Nanobody recognition of a charged surface on ThiS

A surface rich in charged side chains is difficult to bind, because every charge that loses its surrounding water needs a new partner, and little nonpolar area is available to repay the cost. This was the problem posed by a stretch of strand, loop and helix on the thiamine biosynthesis protein ThiS from Peptostreptococcus. The binder was a nanobody (VHH), with recognition loops CDR1, CDR2 and CDR3. All structures and binding effects described here were inferred by computation, not observed.

Target sequence: MIKVNGKKYEIDSVNLLEFIRSEKFDENKIAVELNGDIVKRGNYDQYILSDGDKIEIVCFVGGG

Starting nanobody: EVQLVESGGGLVQPGGSLRLSCAASGFTFSDYRMYWVRQAPGKGLEWVSEISSKVNIRKYADSVEGRFTISRDNAKNTLYLQMNSLRPEDTAVYYCAKDRGPSGGGPGEIGSRGQGTLVTVSS

Folding the sequences together gives this model.
């Protein structure tokens, strides 16, 4: 069980990039915090999500 | 043509269990997020659970978390809902639904659904 933006998700073994893409976020338009630490976009595939992880995902709201 | 056929509904006592199945055809099942939704008598549709296409990411409504388990078998084109510790408020027609699809853009939207299977929880 992990939490993403306060919601509970049940997962098997999945890395953060796979999670982001499966949940249909645009990895180029988000900021990601894993367990309190910012994860740089180029590093998403380096983190395997595990039980107890807390993820905050914020989509960028850009001006036109 | 997309077809979704739910089965496994029935009458069960409170505290009981049921396993719902949804047989899918007419699309590449393994490419799509799938959903269970339900409609209680006289109420609107309620999202119950969803599961990602390939990586087994599962989500549940608060009202069913810990009691229901969604699963899928991509080789058999079948979606499942294991319902345990059933309560009278779980009484509803349960529908299997296919995601509208990522090729259209944004976050998943519930698209096609089957005709439903009735679950009645009553003593």
């Amino acid at each position: 069980m992990i939490k993403v933006n306060g919601k509970k998700y049940e997962i098997d073994s999945v890395n953060l990039l796979e999670f982001i893409r499966s949940e249909k976020f645009d990895e180029n338009k988000i900021a990601v915090e894993l367990n309190g630490d910012i994860v740089k976009r180029g590093n998403y595939d380096q983190y395997i999500l595990s039980d107890g992880d807390k993820i905050e995902i914020v989509c960028f709201v850009g001006g036109g | 043509e997309v077809q979704l056929v739910e089965s496994g509904g029935g009458l069960v006592q409170p505290g009981g269990s049921l396993r719902l199945s949804c047989a899918a055809s007419g699309f590449t099942f393994s490419d799509y997020r799938m959903y269970w939704v339900r409609q209680a008598p006289g109420k609107g549709l309620e999202w119950v659970s969803e599961i990602s296409s390939k990586v087994n990411i599962r989500k549940y409504a608060d009202s069913v978390e810990g009691r229901f388990t969604i699963s899928r078998d991509n080789a058999k084109n079948t979606l499942y809902l294991q319902m345990n510790s059933l309560r009278p408020e779980d009484t509803a027609v349960y529908y299997c639904a296919k995601d509208r699809g990522p090729s259209g853009g944004g976050p998943g939207e519930i698209g096609s659904r089957g005709q439903g299977t009735l679950v009645t929880v009553s003593s």

Residues were numbered sequentially along each chain, without an antibody numbering scheme. Each round mutated the best design so far, called the reference, and was compared with it. The first reference was the starting nanobody, which could not be placed reliably on the target.

Round 1. With R33->G + R58->E, computed binding went down. The binder lost an arginine side chain in CDR1 and reversed a charge in CDR2, becoming more negative. Neither design had a dependable position on the target, so contacts could not explain the result.

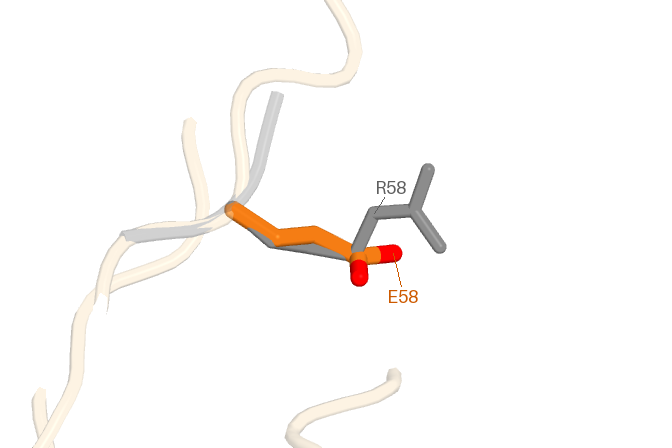
Binder mutation R58->E, with the old binder laid onto the new pose, the old side chain gray and the new one orange; target residues, blue in close-ups, are too distant to be drawn. Each close-up shows one of several predicted models, with close polar atoms joined by dashes; only those that persist from model to model count as bonds in the text.

Round 2. G101->R + S103->D came out behind in the prediction. Opposite charges replaced small, neutral residues in the binder's CDR3, and losing glycine may have restricted the loop. The binding geometry remained unresolved.

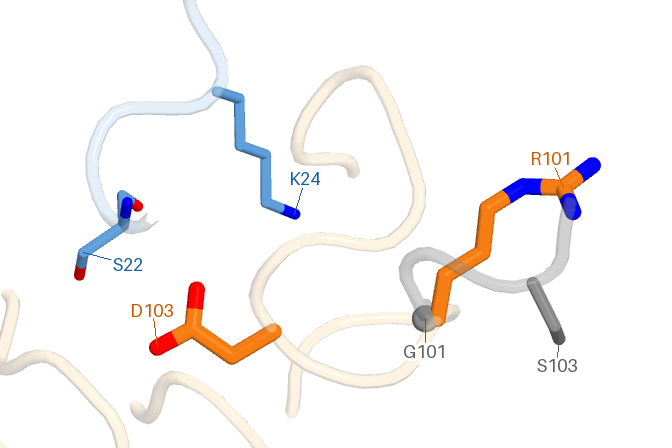
Binder mutations G101->R + S103->D with target S22 and K24, the old binder laid onto the new pose.

Round 3. The variant N56->F + G108->H underperformed in silico. The binder exchanged a hydrogen-bonding amide in CDR2 for a nonpolar ring and gained an imidazole in CDR3. Without a credible complex, neither ring could be assigned a partner.

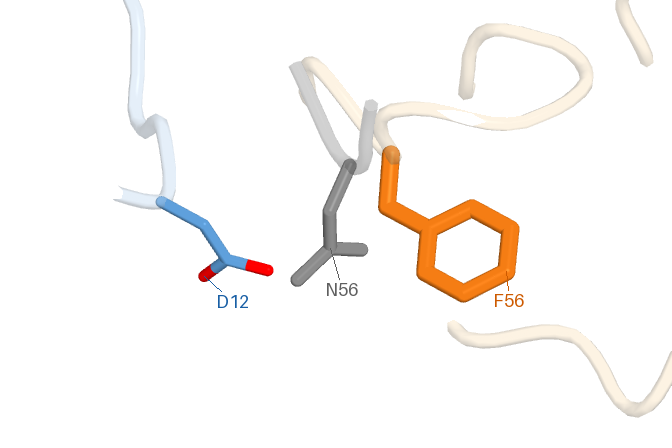
Binder mutation N56->F with target D12.

Round 4. V55->L + I57->L was predicted to bind worse. Both CDR2 positions stayed hydrophobic, but their branch points moved away from the backbone. Shape may therefore have mattered, although the placement was uncertain and the mutations were not separated.

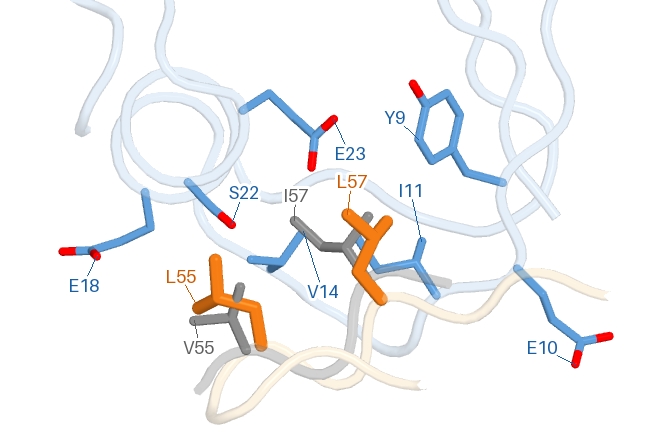
Binder mutations V55->L + I57->L with target Y9, E10, I11, V14, E18, S22 and E23.

Round 5. Computed binding fell with K59->W. A flexible, positive side chain in the binder's CDR2 became a bulky, neutral indole. Either lost charge or added bulk could have been responsible, and no trustworthy interface emerged to distinguish them.

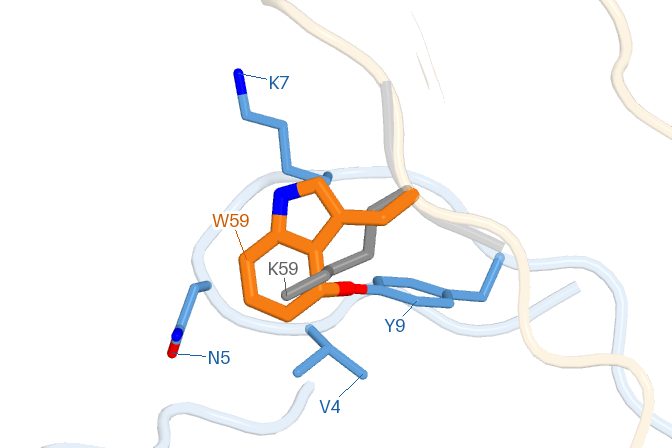
Binder mutation K59->W with target V4, N5, K7 and Y9, the old binder laid onto the new pose.

Round 6. S52->L underperformed the reference in silico. A small hydroxyl-bearing residue in CDR2 gave way to a larger hydrocarbon. The binder may have had little room there, though its orientation was too uncertain to show a clash.

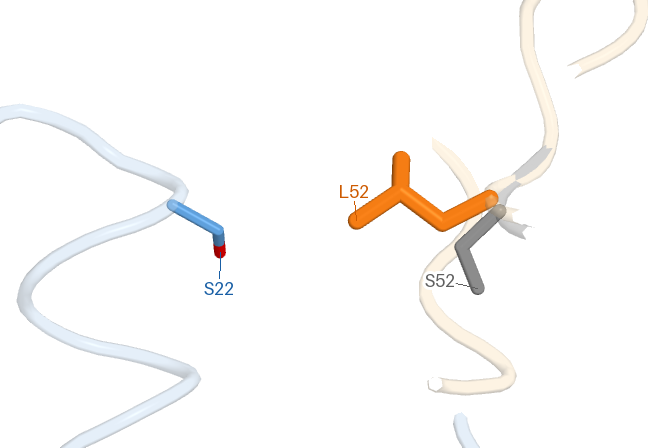
Binder mutation S52->L with target S22, the old binder laid onto the new pose.

Round 7. The prediction put I57->S + K59->Y behind the reference. CDR2 lost hydrophobic bulk at one position and traded a positive charge for a phenol at the other. The complex stayed ill defined, leaving the cause open.

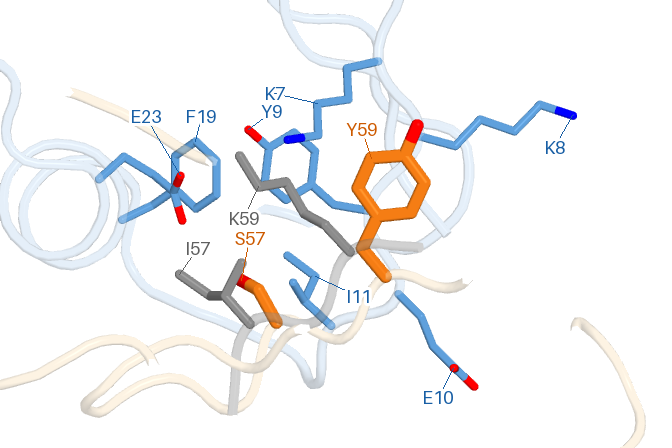
Binder mutations I57->S + K59->Y with target K7, K8, Y9, E10, I11, F19 and E23.

Round 8. R33->G + I57->H lowered computed binding. The binder's CDR1 arginine was removed again, now alongside a polar ring in CDR2. No reliable contacts were available, and the arginine's own contribution was still not isolated.

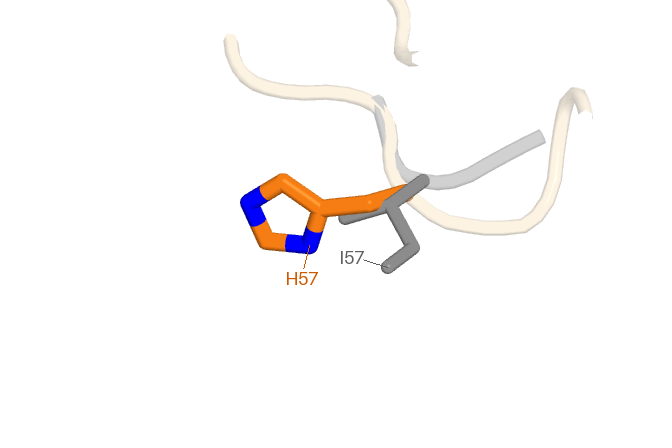
Binder mutation I57->H, the old binder laid onto the new pose, with no target residue near enough to draw.

Round 9. With I57->L + R58->Y, the nanobody was predicted to bind worse. These neighbouring CDR2 mutations reshaped a hydrophobic side chain and replaced a positive one with an aromatic ring. The binder again found no settled position.

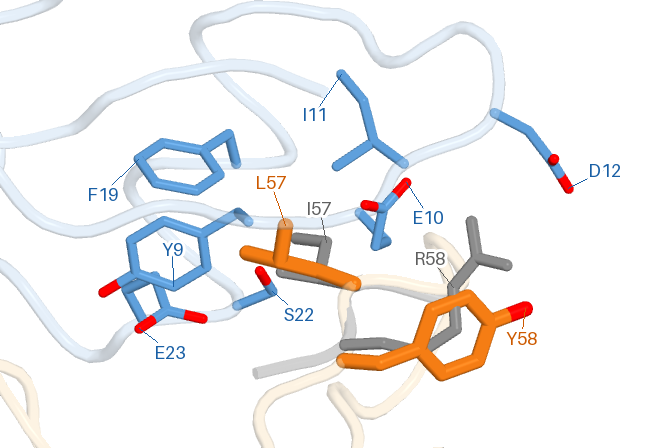
Binder mutations I57->L + R58->Y with target Y9, E10, I11, D12, F19, S22 and E23.

Round 10. The charge reversal K59->E came out behind in the prediction. Since tryptophan and glutamate had each underperformed alone, and tyrosine in a pair, binder position 59 appeared to prefer a positive charge. No dependable structure supported that inference at this stage.

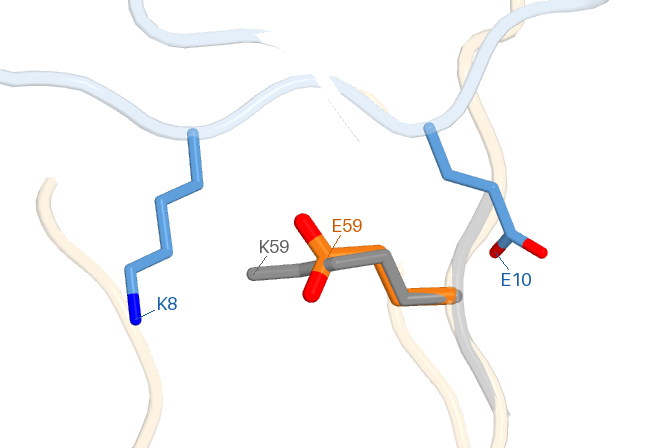
Binder mutation K59->E with target K8 and E10, the old binder laid onto the new pose.

Round 11. I57->H, made alone, underperformed in silico. Histidine was thus unfavorable even with binder R33 intact. This suggested that a flat, polar ring was a poor substitute for isoleucine, although the interface remained undefined.

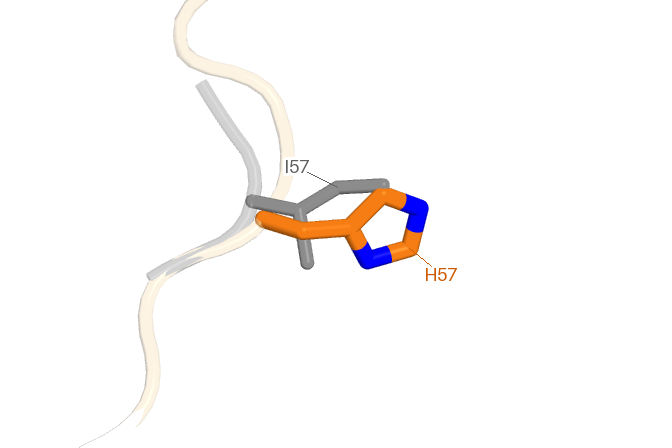
Binder mutation I57->H, the old binder laid onto the new pose, with no target residue within drawing distance.

Round 12. Computed binding went down with R58->K + D99->L. The binder kept its CDR2 charge but lost the guanidinium group, while an acid in CDR3 became hydrophobic. The modelled arrangement was too doubtful to implicate either mutation.

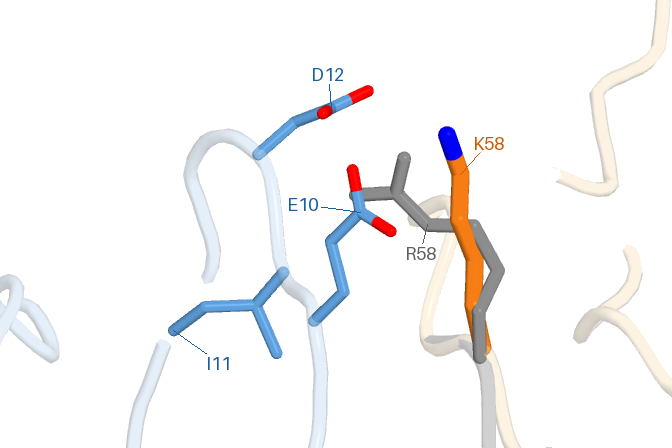
Binder mutation R58->K with target E10, I11 and D12.

Round 13. G101->Q was predicted to bind worse, and the starting nanobody remained the reference. As in round 2, a long side chain replaced this CDR3 glycine. Reduced backbone freedom was a possible cause, but there were no secure contacts to examine.

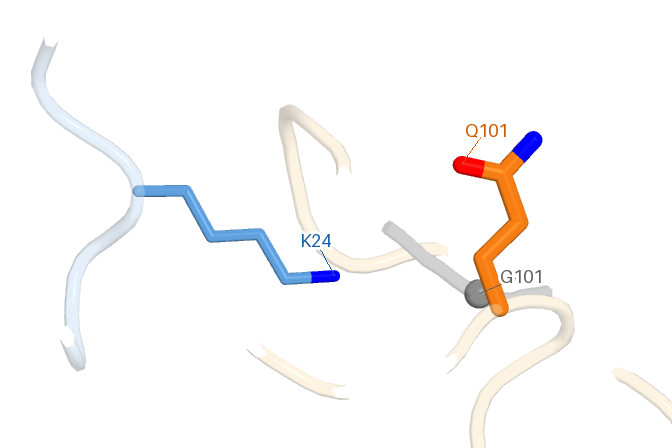
Binder mutation G101->Q with target K24.

Round 14. R100->K + G108->N came out ahead in the prediction and became the reference. The nanobody could now be placed on the target, yet neither of its new CDR3 residues made a consistent contact there. Lysine preserved the positive charge, while asparagine added an amide and reduced backbone freedom. An altered loop conformation was plausible, but direct contacts did not explain the gain, and neither mutation could be credited alone.

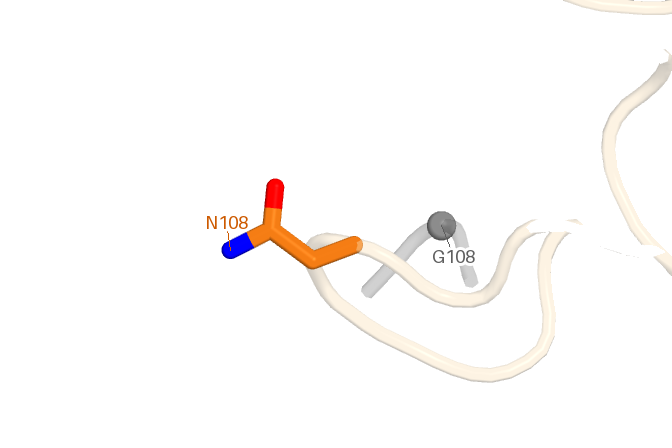
Binder mutation G108->N, the old binder laid onto the new pose, with no target residue near enough to draw.

Round 15. With V55->G, computed binding went up sharply, and the mutation was carried forward. The CDR2 valine had only grazed target S22, and glycine merely brushed target D12, so the main differences lay elsewhere. Binder R33 gained a hydrogen bond to target S22, and binder K54 a salt bridge to target E18. Binder N56 exchanged its earlier hydrogen bond with target D12 for one between their backbones, while binder D99 lost a salt bridge to target K24. Glycine can adopt backbone angles that are unfavorable for valine or for the leucine of round 4, and it probably let CDR2 turn so that its main chain fitted against the target's.

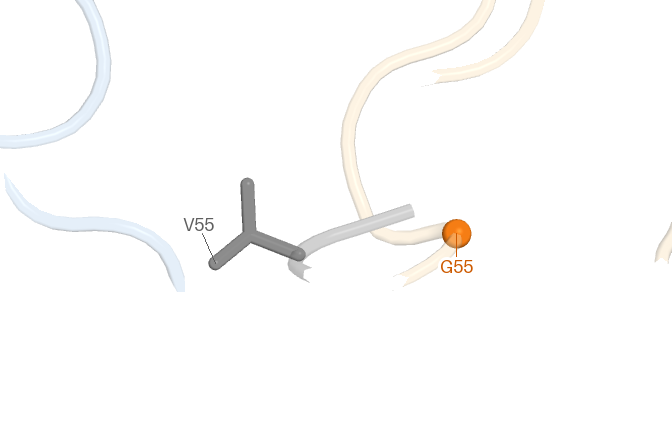
Binder mutation V55->G, the old binder laid onto the new pose, with no target residue within drawing distance.

Round 16. I57->N fell far behind in the prediction and was not kept. In the reference, binder I57 rested against target I11, V14 and F19, a hydrophobic patch where strand, loop and helix met. With asparagine, the nanobody could no longer be positioned reliably. An amide on that patch would give up water without finding good hydrogen-bond partners. Isoleucine therefore appeared to be a nonpolar anchor, consistent with the earlier serine and histidine results. The leucine variants hinted that shape also mattered, although both carried another mutation.

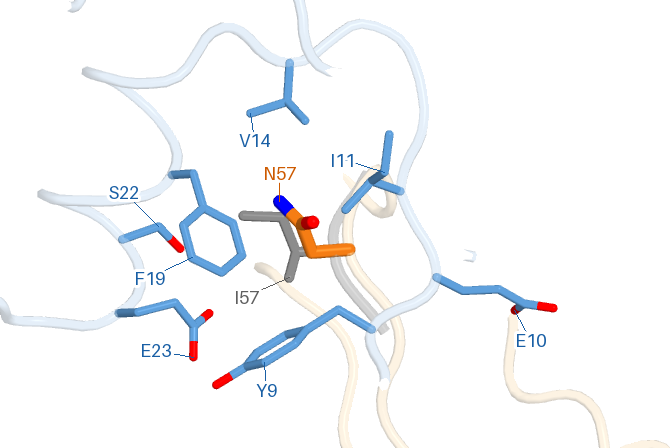
Binder mutation I57->N with target Y9, E10, I11, V14, F19, S22 and E23, the variant laid onto the earlier design's pose.

Round 17. R58->K + N108->G was predicted to bind much worse, leaving the reference unchanged. Binder R58 had formed salt bridges with target E10 and D12. Lysine kept the backbone hydrogen bond, packing and salt bridge with E10 but lost D12, plausibly because its compact ammonium group could not span the acids as guanidinium did. In this reference, binder N108 hydrogen-bonded to the backbone of target S22 and lay against target K24, whereas glycine retained only a glancing contact with K24. The salt bridge from binder K59 to target E23 also disappeared. Both CDR2 and CDR3 thus lost contacts, and the penalty could not be apportioned between the mutations.

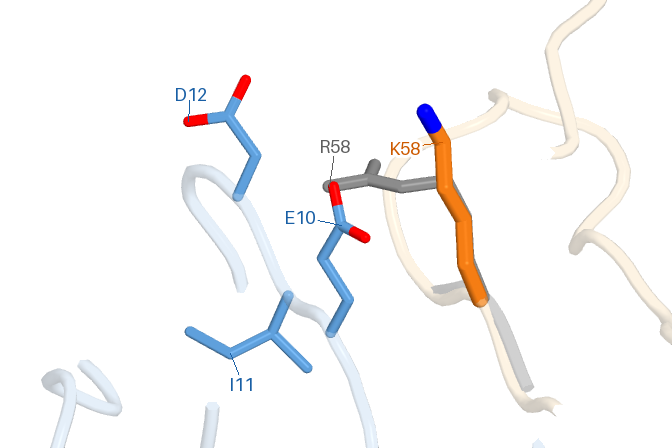
Binder mutation R58->K with target E10, I11 and D12.

Round 18. S52->A + K54->R outperformed the reference in silico and replaced it. At binder position 52, alanine, like serine, made only marginal contact with target S22, and it stayed small, unlike the leucine of round 6. At binder position 54, arginine preserved the salt bridge to target E18 and added a hydrogen bond to the backbone of target S13. The additional donors of the guanidinium group offered a reasonable explanation, although neither CDR2 mutation was tested alone.

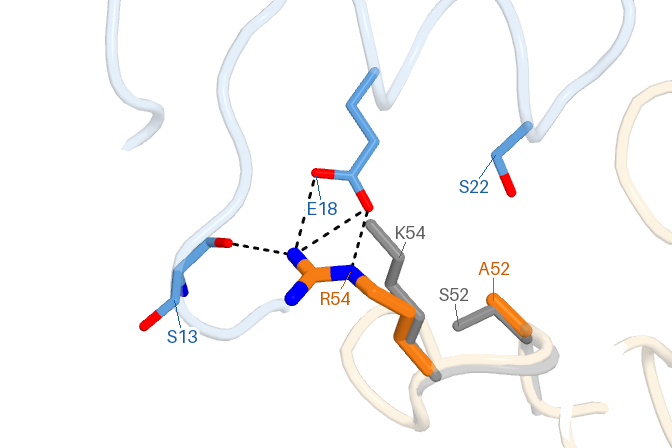
Binder mutations S52->A + K54->R with target S13, E18 and S22.

The design from round 18 was the best overall, carrying S52->A + K54->R + V55->G + R100->K + G108->N. It was predicted to bind far better than the starting nanobody, and its interface was modelled with confidence.

Final nanobody: EVQLVESGGGLVQPGGSLRLSCAASGFTFSDYRMYWVRQAPGKGLEWVSEIASRGNIRKYADSVEGRFTISRDNAKNTLYLQMNSLRPEDTAVYYCAKDKGPSGGGPNEIGSRGQGTLVTVSS

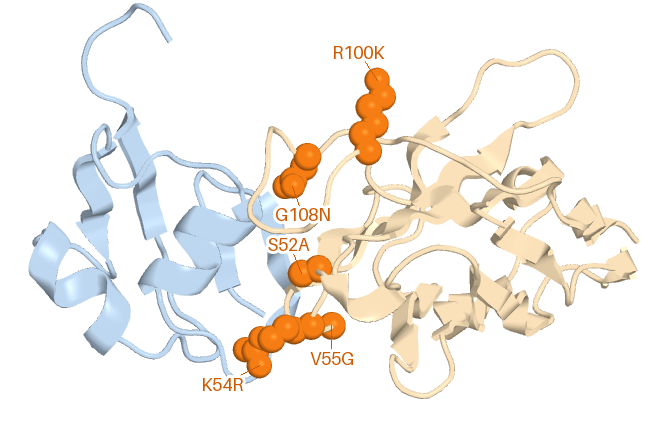
The whole final complex, with the target pale blue, the binder pale orange and the side chains that differ from the start as orange spheres.

The predictions favored a binder whose CDR2 ran alongside the target's strand and adjoining loop, pairing the backbones of binder N56 and R58 with those of target D12 and E10, respectively. Between them, binder position 57 called for a branched hydrophobic side chain, with isoleucine the best tried, to cover target I11, V14 and F19. Glycine was favored at binder position 55, apparently for its backbone freedom, and a small residue suited position 52.

Around this centre, the favored design met the target's acids with long, positive side chains: binder R54 with target E18, binder R58 with target E10 and D12, and binder R33 and K59 with target E23. Binder K59 also leaned on target Y9. From the binder's framework, Y60 hydrogen-bonded to target E10 and E65 paired with target K8. In CDR3, the backbones of G105 and G106 hydrogen-bonded to target K24, while the amide of N108 reached the backbone of target S22. Binder E50 remained close to the like charge of target E23, a possible liability that was never tested.

The predictions argued against polar residues at binder position 57, bulk at 52 or 55, and replacement of binder K59 or G101. Giving up binder R33, N56, R58 or N108 was also disfavored, although that evidence came only from paired mutations.